# Substitutions in a minibinder against Thermicanus UreE

The target was the urease accessory protein UreE from Thermicanus.

Target sequence: MLITKALGNVKETPAIELEQVEWENVFLHWEELEKRILRVRSDRGREIGIRLETEKGLEEGDILFKEGNLWGKVSLLPSKVIVIEPMDRMEMIRLAYEVGNRHLPLEIQPPLMVLLHDEPSAELLRRLHIPFTVEERPFRPFPRRARSHSHREENQAPHVHHLPPP

Starting minibinder: MSEELRPIAIRVEQVGDRLRLTLEFEDLEVFVSLPGEPNSPIQEMYVRAKDKDGKPFVGNLKAKVEITRDEKGNPIVKIEVLEFEPVQ

This is the structural model for those sequences.
């Protein structure tokens, strides 16, 4: 099955319309949402090729296909992240500057800021005396400018099969 | 465990899907931000604190946290501080 665009998103779909839907989940990590070309396997074992026509990637809840009552959607897997609640606007601005200067992906959901956990990032926060927690949650970074990604070779695109969370 | 690590009072504020806790001790306050439904009873956090003179500092907090809700949906927090290590 080849997907070239999302058909819509569950967030924009009336709840009444969703009541009879049987879901087929395509579990993706956040970095896979940014890819234009991807080969994945759904939670029902369906092989799905993704080749988006635009630079805009997929989003959580994007509807990929509809086969009667069986709808395929993008489901975002949790990632290990650092969650920060800055004490004021200046701390938020300073952190955003530091993260941007390092070209790190950043999620901003006021009052929270979220970035991927790695030791250099944790060390930065400690050096800045900015409190944080390490959590497992879906990561929804700020969309970055369109760029040429060195996607893996089309004939070698990784098969991705994610188990649903318990 | 050490009774020195037992808070005298706990103030709880719910902000969206998170809880802000102020843990009061004899000589310091510790400020904690947690998800309202943590998936682990043991939490390890880098937190802000104030000493008795009001001077801010940061530290590493390890705590056992249980969050339940009363009949009105208000959070009830039980917290046991296992370790607190100031930084600097």
């Amino acid at each position: 099955m080849l997907i070239t665009k999302a058909l819509g998103n569950v967030k924009e779909t009336p709840a009444i319309e969703l009541e009879q839907v049987e879901w087929e989940n395509v579990f993706l990590h956040w970095e896979e949402l940014e890819k234009r070309i991807l080969r994945v396997r759904s939670d029902r074992g369906r092989e799905i090729g993704i080749r988006l026509e635009t630079e805009k990637g997929l989003e959580e809840g994007d509807i990929l296909f509809k086969e009667g009552n069986l709808w395929g959607k993008v489901s975002l897997l949790p990632s290990k992240v650092i969650v920060i609640e800055p004490m004021d606007r200046m701390e938020m601005i300073r952190l955003a500057y530091e993260v941007g200067n390092r070209h790190l992906p950043l999620e901003i959901q006021p009052p929270l800021m979220v970035l991927l956990h790695d030791e250099p990032s944790a060390e930065l926060l400690r050096r800045l005396h900015i409190p944080f927690t390490v959590e497992e949650r879906p990561f929804r970074p700020f969309p970055r400018r369109a760029r040429s990604h060195s996607h893996r070779e089309e004939n070698q695109a990784p098969h991705v099969h994610h188990l649903p969370p318990p | 465990m050490s009774e020195e690590l037992r808070p005298i009072a706990i103030r709880v504020e719910q902000v969206g899907d998170r809880l802000r806790l102020t843990l009061e001790f004899e000589d310091l306050e510790v400020f904690v931000s947690l998800p309202g439904e943590p998936n682990s009873p043991i939490q390890e956090m880098y937190v802000r604190a104030k000493d008795k003179d009001g001077k801010p500092f940061v530290g590493n907090l390890k705590a056992k946290v249980e969050i339940t809700r009363d009949e009105k949906g208000n959070p009830i927090v039980k917290i046991e501080v296992l370790e607190f290590e100031p930084v600097q």

All structures and binding effects described here were predicted by computation, and none was measured.

## Mutant 1: V58F

With V58F, predicted binding was far stronger than for the starting design. The model had been unable to place the starting binder reliably, whereas the mutant docked with F58, in its fifth strand, lying against target H129 and P131. Phenylalanine reaches farther than valine and offers a flat face that suits histidine and proline rings, so it probably supplied an anchor on this target loop. V58F was carried forward.

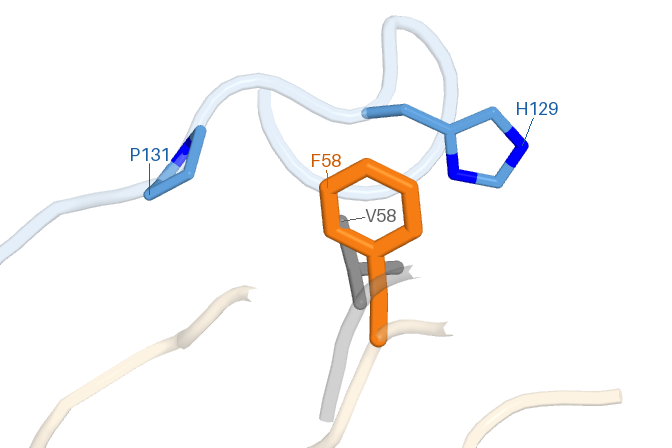
V58F beside target H129 and P131, with the old side chain in gray, the new one in orange and target residues in blue. These views use one predicted model apiece and draw its polar contacts as dashes; the text follows the consensus of the predictions, so the two can differ.

## Mutant 2: Y46I

Y46I was predicted to bind far worse than the best design so far, the V58F mutant. In the binder's fourth strand, Y46 had nestled against target R126, H129, I130 and F132. It had hydrogen-bonded to H129 and the R126 backbone, and its own backbone had paired with that of F132.

Isoleucine still touched R126 and H129 but made none of those hydrogen bonds, and binder E44 lost its backbone pairing with target V134. New contacts elsewhere, including a salt bridge from binder D17 to target R137, evidently did not compensate. The pocket seemed to need tyrosine's ring and hydroxyl, and Y46 was retained.

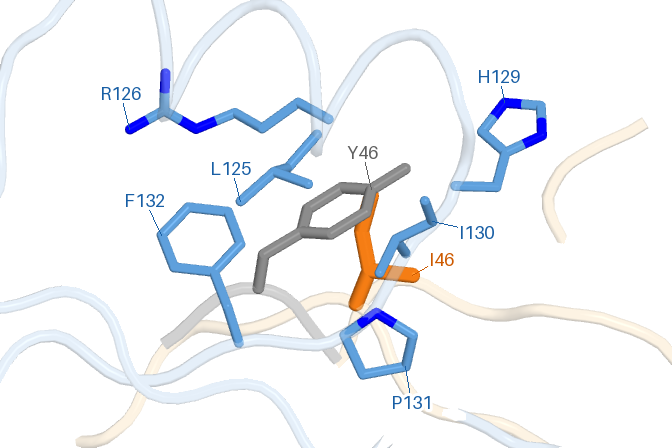
Y46I with target R126, H129, I130 and F132.

## Mutant 3: R18N, M45D and R48Y

Combining R18N, M45D and R48Y made the binder far less likely to bind, by the model, and left its placement uncertain. Binder R18 had rested on target L112 and formed a salt bridge with E135, though it also lay near the like-charged R137. Binder M45 had contacted target T133, while R48 had only grazed P131.

Asparagine cannot form a salt bridge, and aspartate at 45 would put a charge where a nonpolar side chain had sat. Either could have hurt, but the three effects could not be separated. The mutant was discarded.

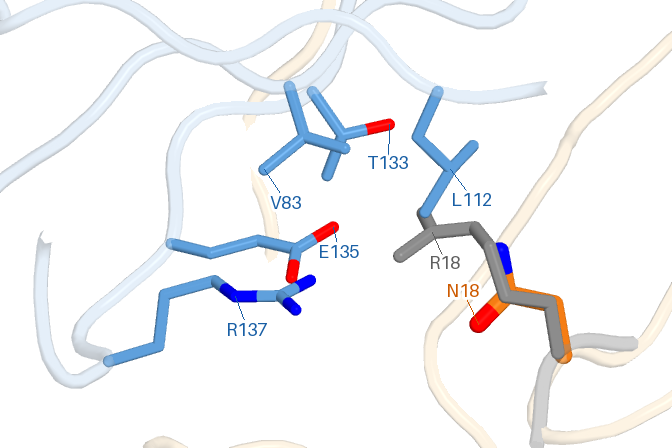
R18N laid onto the earlier design's pose, near target L112, E135 and R137.

## Mutant 4: M45A and P56V

The M45A and P56V pair was superior by the score and became the best design so far. Binder A45 touched target T133 just as methionine had, so that contact did not require a long side chain. Position 56, in the fifth strand, had no consistent contact with the target before or after. Valine suits a strand better than proline and may have steadied the binder's sheet, but the contacts did not explain the gain or assign it to either substitution.

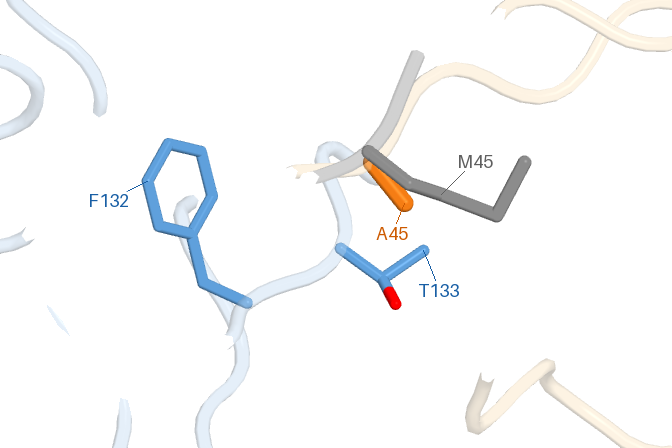
M45A next to target F132 and T133.

## Mutant 5: A45R, F58L and Q88T

Predicted binding became far weaker with A45R, F58L and Q88T, and no reliable complex emerged. Arginine introduced a long, charged side chain where binder A45 had met target T133. Leucine removed the aromatic ring that had covered target H129 and P131, and Q88, at the binder's C-terminus, had only brushed H129. Given the first mutant, losing F58 was a plausible cause, although it was not tested alone. None of the three was kept.

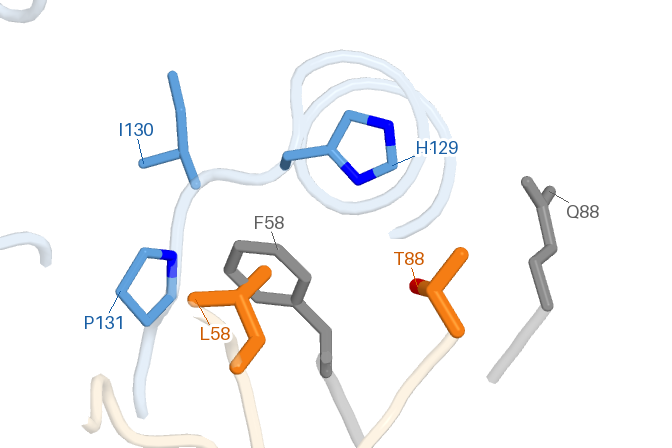
F58L and Q88T near target H129, I130 and P131.

## Mutant 6: Q14E, P41Y and F57Y

The mutant carrying Q14E, P41Y and F57Y was predicted to bind better than the best design so far. These positions, in the binder's first, fourth and fifth strands respectively, made no sustained contact with the target in either design.

The interface changed elsewhere. Binder Q43 gained contact with target T133 and a hydrogen bond to the V134 backbone, and binder N60 settled against target R126, while binder S33 lost a backbone hydrogen bond to T133. The benefit was presumably indirect, perhaps through the shape of the sheet, and could not be credited to one substitution. All three were carried forward.

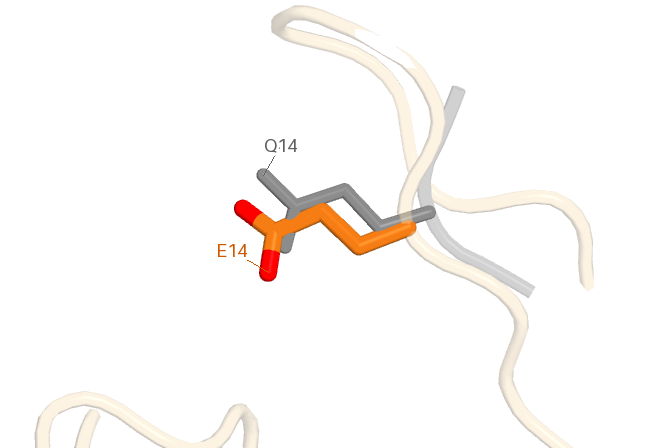
Q14E, with no target residue close enough to be drawn.

## Mutant 7: P35S

P35S left predicted binding about the same. Proline in the binder's third strand had leaned on target E135, and serine scarcely reached it. That contact appeared to contribute little, and the substitution was not adopted.

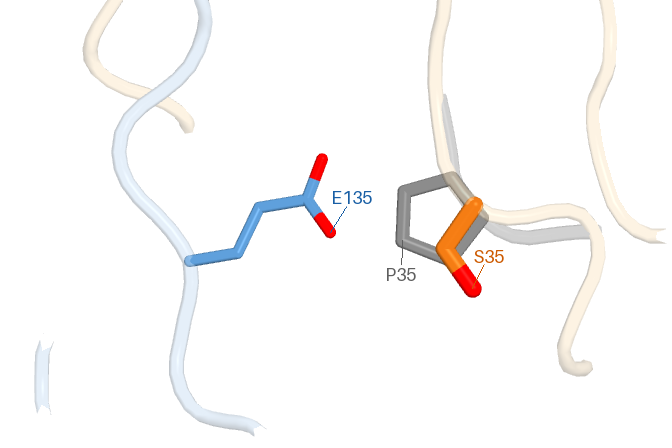
P35S beside target E135.

## Mutant 8: R20Y

By the score, R20Y was level with the best design so far. Binder R20, in the second strand, had formed a salt bridge with target E85. Tyrosine instead lay against that glutamate and hydrogen-bonded to it, while binder S33 lost its own hydrogen bond to E85. A long, neutral donor could apparently stand in for the positive charge, but it brought no advantage and R20 stayed.

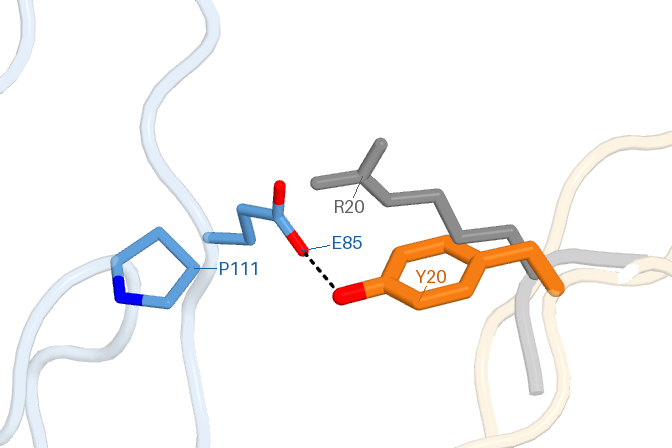
R20Y with target E85 and P111.

## Mutant 9: R20M, S33Q and Y46Q

Together, R20M, S33Q and Y46Q were predicted to bind far worse, and the model could not settle on a docked arrangement. Methionine could not reproduce the salt bridge from binder R20 to target E85, and S33Q altered the other binder residue that bonded to E85. Glutamine at 46 could still offer hydrogen bonds, but had no ring to fill the space among target R126, H129, I130 and F132. Disturbing both patches at once probably explained the loss, with the share of each unknown. The mutant was set aside.

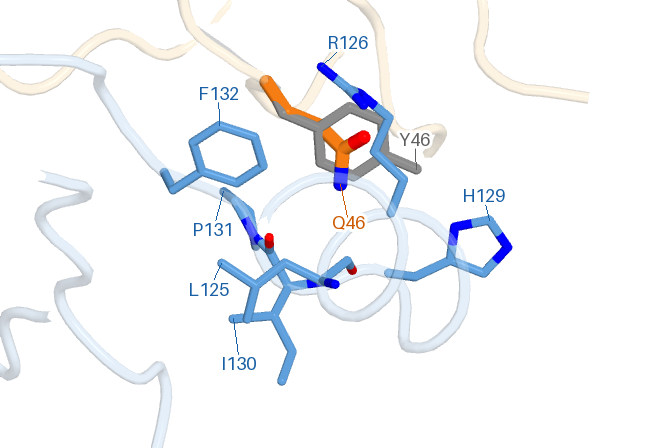
Y46Q laid onto the earlier design's pose, among target R126, H129, I130 and F132.

## Mutant 10: Y46E

Y46E alone was far inferior by the score. The binder's new glutamate formed a salt bridge with target R126, touched F132 and kept the backbone pairing with it. However, the contacts with H129 and I130 disappeared, as did the hydrogen bond to the R126 backbone. Binder N60 also lost its hold on R126, while R48 picked up contact with target P131. A complementary charge seemed a poor exchange for tyrosine's fit, so Y46 remained.

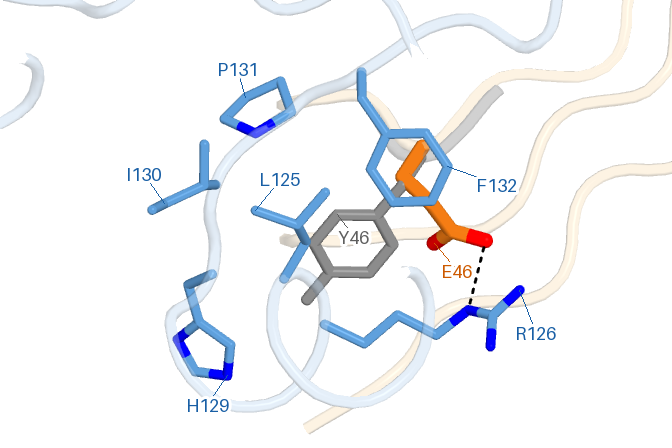
Y46E with target R126, H129, I130 and F132.

## Mutant 11: L34I and N60D

With L34I and N60D, the binder was about as likely to bind as the best design so far, by the model. Binder L34 had only skimmed target T133, and isoleucine made no lasting contact. In the fifth strand, D60 formed a salt bridge with target R126 in place of asparagine's hydrogen bond and packing. The two ways of engaging this arginine may have been of similar value, though L34I could have masked a difference. Neither substitution was kept.

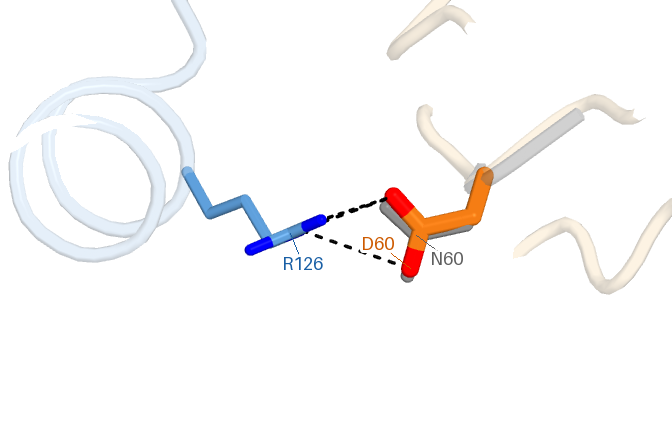
N60D beside target R126.

## Mutant 12: Q43V and Y46T

Predicted binding was weaker for Q43V with Y46T. Binder Q43 had lain against target T133 and hydrogen-bonded to the V134 backbone, whereas valine hardly reached either residue. Binder T46 kept its contact and backbone pairing with target F132 but lost R126, H129 and I130, and binder N60 no longer rested against R126. Both replacements favor strands, yet they were probably too short to make the original side-chain interactions. The pair was rejected.

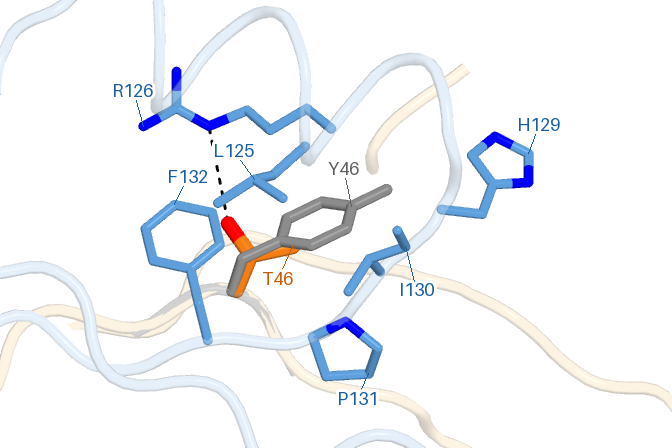
Y46T among target R126, H129, I130 and F132.

## Mutant 13: E44K

E44K was predicted to bind about as well as the best design so far. Binder K44 lost glutamate's packing against target V134 but preserved the backbone hydrogen bond to it. Tolerance of a charge reversal suggested that this fourth-strand position worked mainly through its backbone. E44 was left in place.

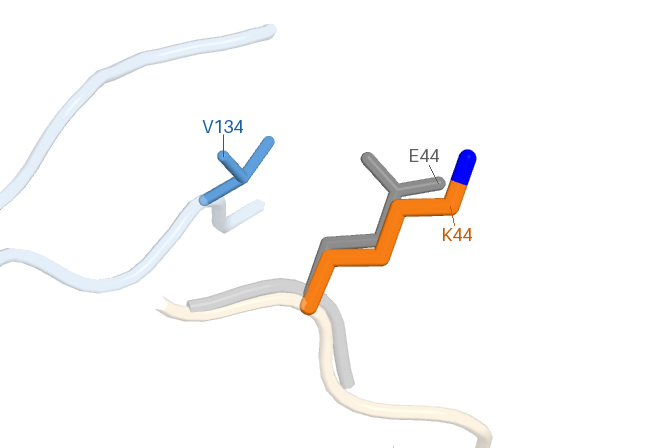
E44K next to target V134.

## Mutant 14: L34E and Q43L

The model rated the L34E and Q43L mutant far less likely to bind. Binder L43 still met target T133, but its nonpolar side chain could not hydrogen-bond to the V134 backbone. Binder E34 lost leucine's faint contact with T133, and N60 no longer lay against target R126. These changes seemed modest for so large a drop, and a charge at 34 may also have unsettled the binder's fold. Neither substitution was carried forward.

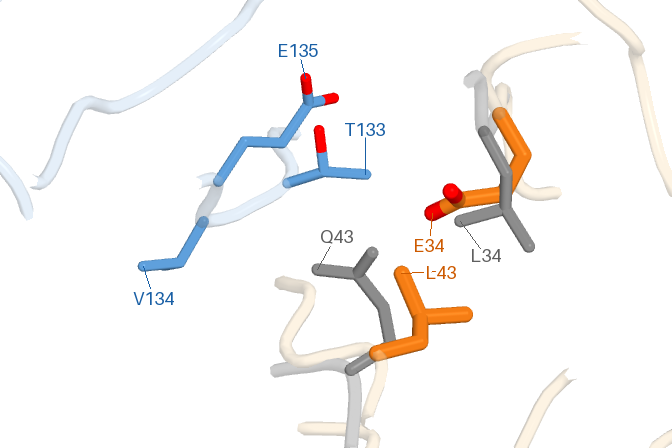
Q43L and L34E near target T133, V134 and E135.

## Mutant 15: R20N and Q43Y

R20N with Q43Y was inferior by the score. The short asparagine at binder position 20 hardly reached target E85, and the hydrogen bond from binder S33 to E85 went too. Binder Y43 touched target T133 without bonding to the V134 backbone. Polar interactions were thus lost at two sites, either of which might have caused the decline, and the mutant was dropped.

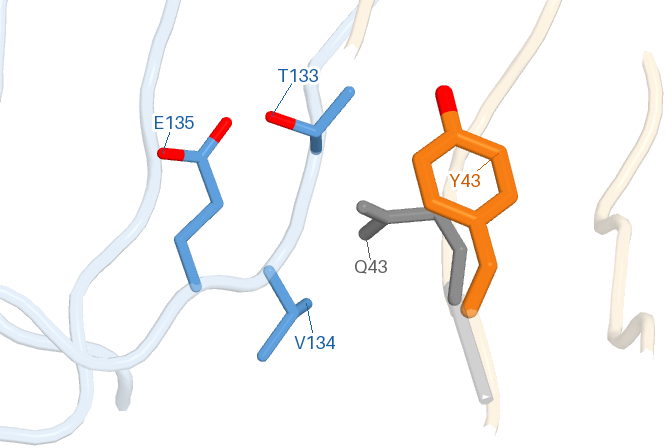
Q43Y beside target T133, V134 and E135.

## Mutant 16: P35G and Y46I

P35G combined with Y46I gave far weaker predicted binding. Binder G35 made only marginal contact with target E135. This time I46 kept the backbone pairing with target F132 and touched R126, P131 and F132, but it again lacked tyrosine's hydrogen bonds to H129 and the R126 backbone. Binder N60 lost R126 as well. Because Y46I had been very costly alone and P35S neutral, position 46 was the likelier cause, though glycine may also have loosened the third strand. The pair was not kept.

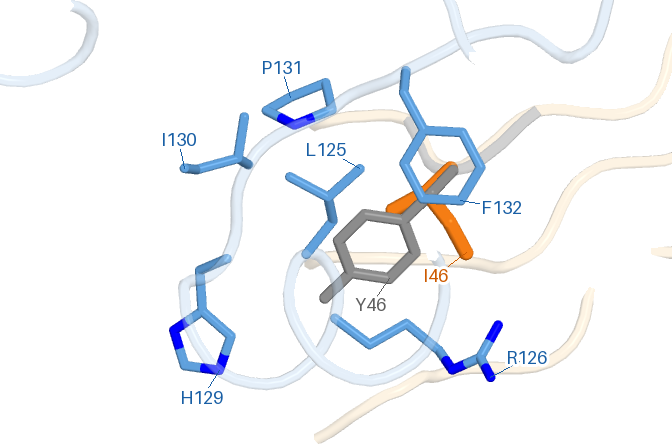
Y46I with target R126, H129, P131 and F132.

## The best design and what the target favored

The best design overall was mutant 6, which carried Q14E, P41Y, M45A, P56V, F57Y and V58F. It had a confidently modelled interface and was predicted to bind far better than the start.

Final sequence: MSEELRPIAIRVEEVGDRLRLTLEFEDLEVFVSLPGEPNSYIQEAYVRAKDKDGKVYFGNLKAKVEITRDEKGNPIVKIEVLEFEPVQ

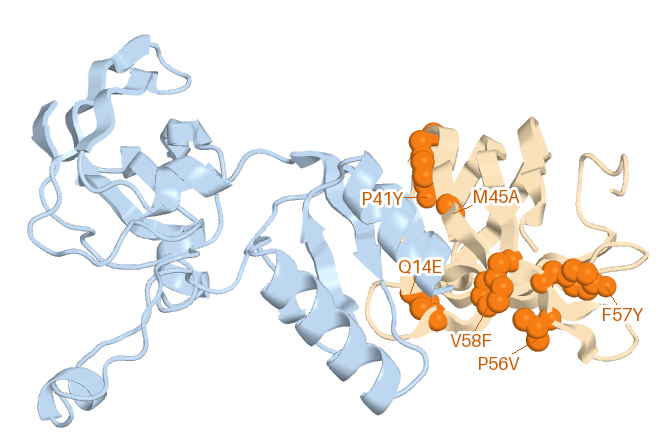
The whole final complex, with the target in pale blue, the binder in pale orange and side chains that differ from the start as orange spheres.

The predictions favored a binder strand paired with the target's strand, through the backbones of binder 44 and 46 and target V134 and F132. Two aromatic residues appeared to anchor it: F58 against target H129 and P131, and Y46 packing and hydrogen-bonding where the target's R126 helix leads into that strand. Every mutant that replaced Y46 ranked lower, even one that gained a salt bridge.

Around this core, the predictions favored glutamine at binder 43 to reach the V134 backbone, although its replacements were never tested alone. Alanine sufficed at 45. Arginine or tyrosine at 20 suited target E85, asparagine or aspartate at 60 suited R126, and R18 supplied a salt bridge to E135. Positions 35 and 44 tolerated the single substitutions tried.

The clearest thing to avoid was losing tyrosine at 46. With less certainty, since they came in combinations, the predictions also argued against a nonaromatic residue at 58, charges at 34 or 45, and side chains at 20 or 43 that could not maintain a polar bond to the target.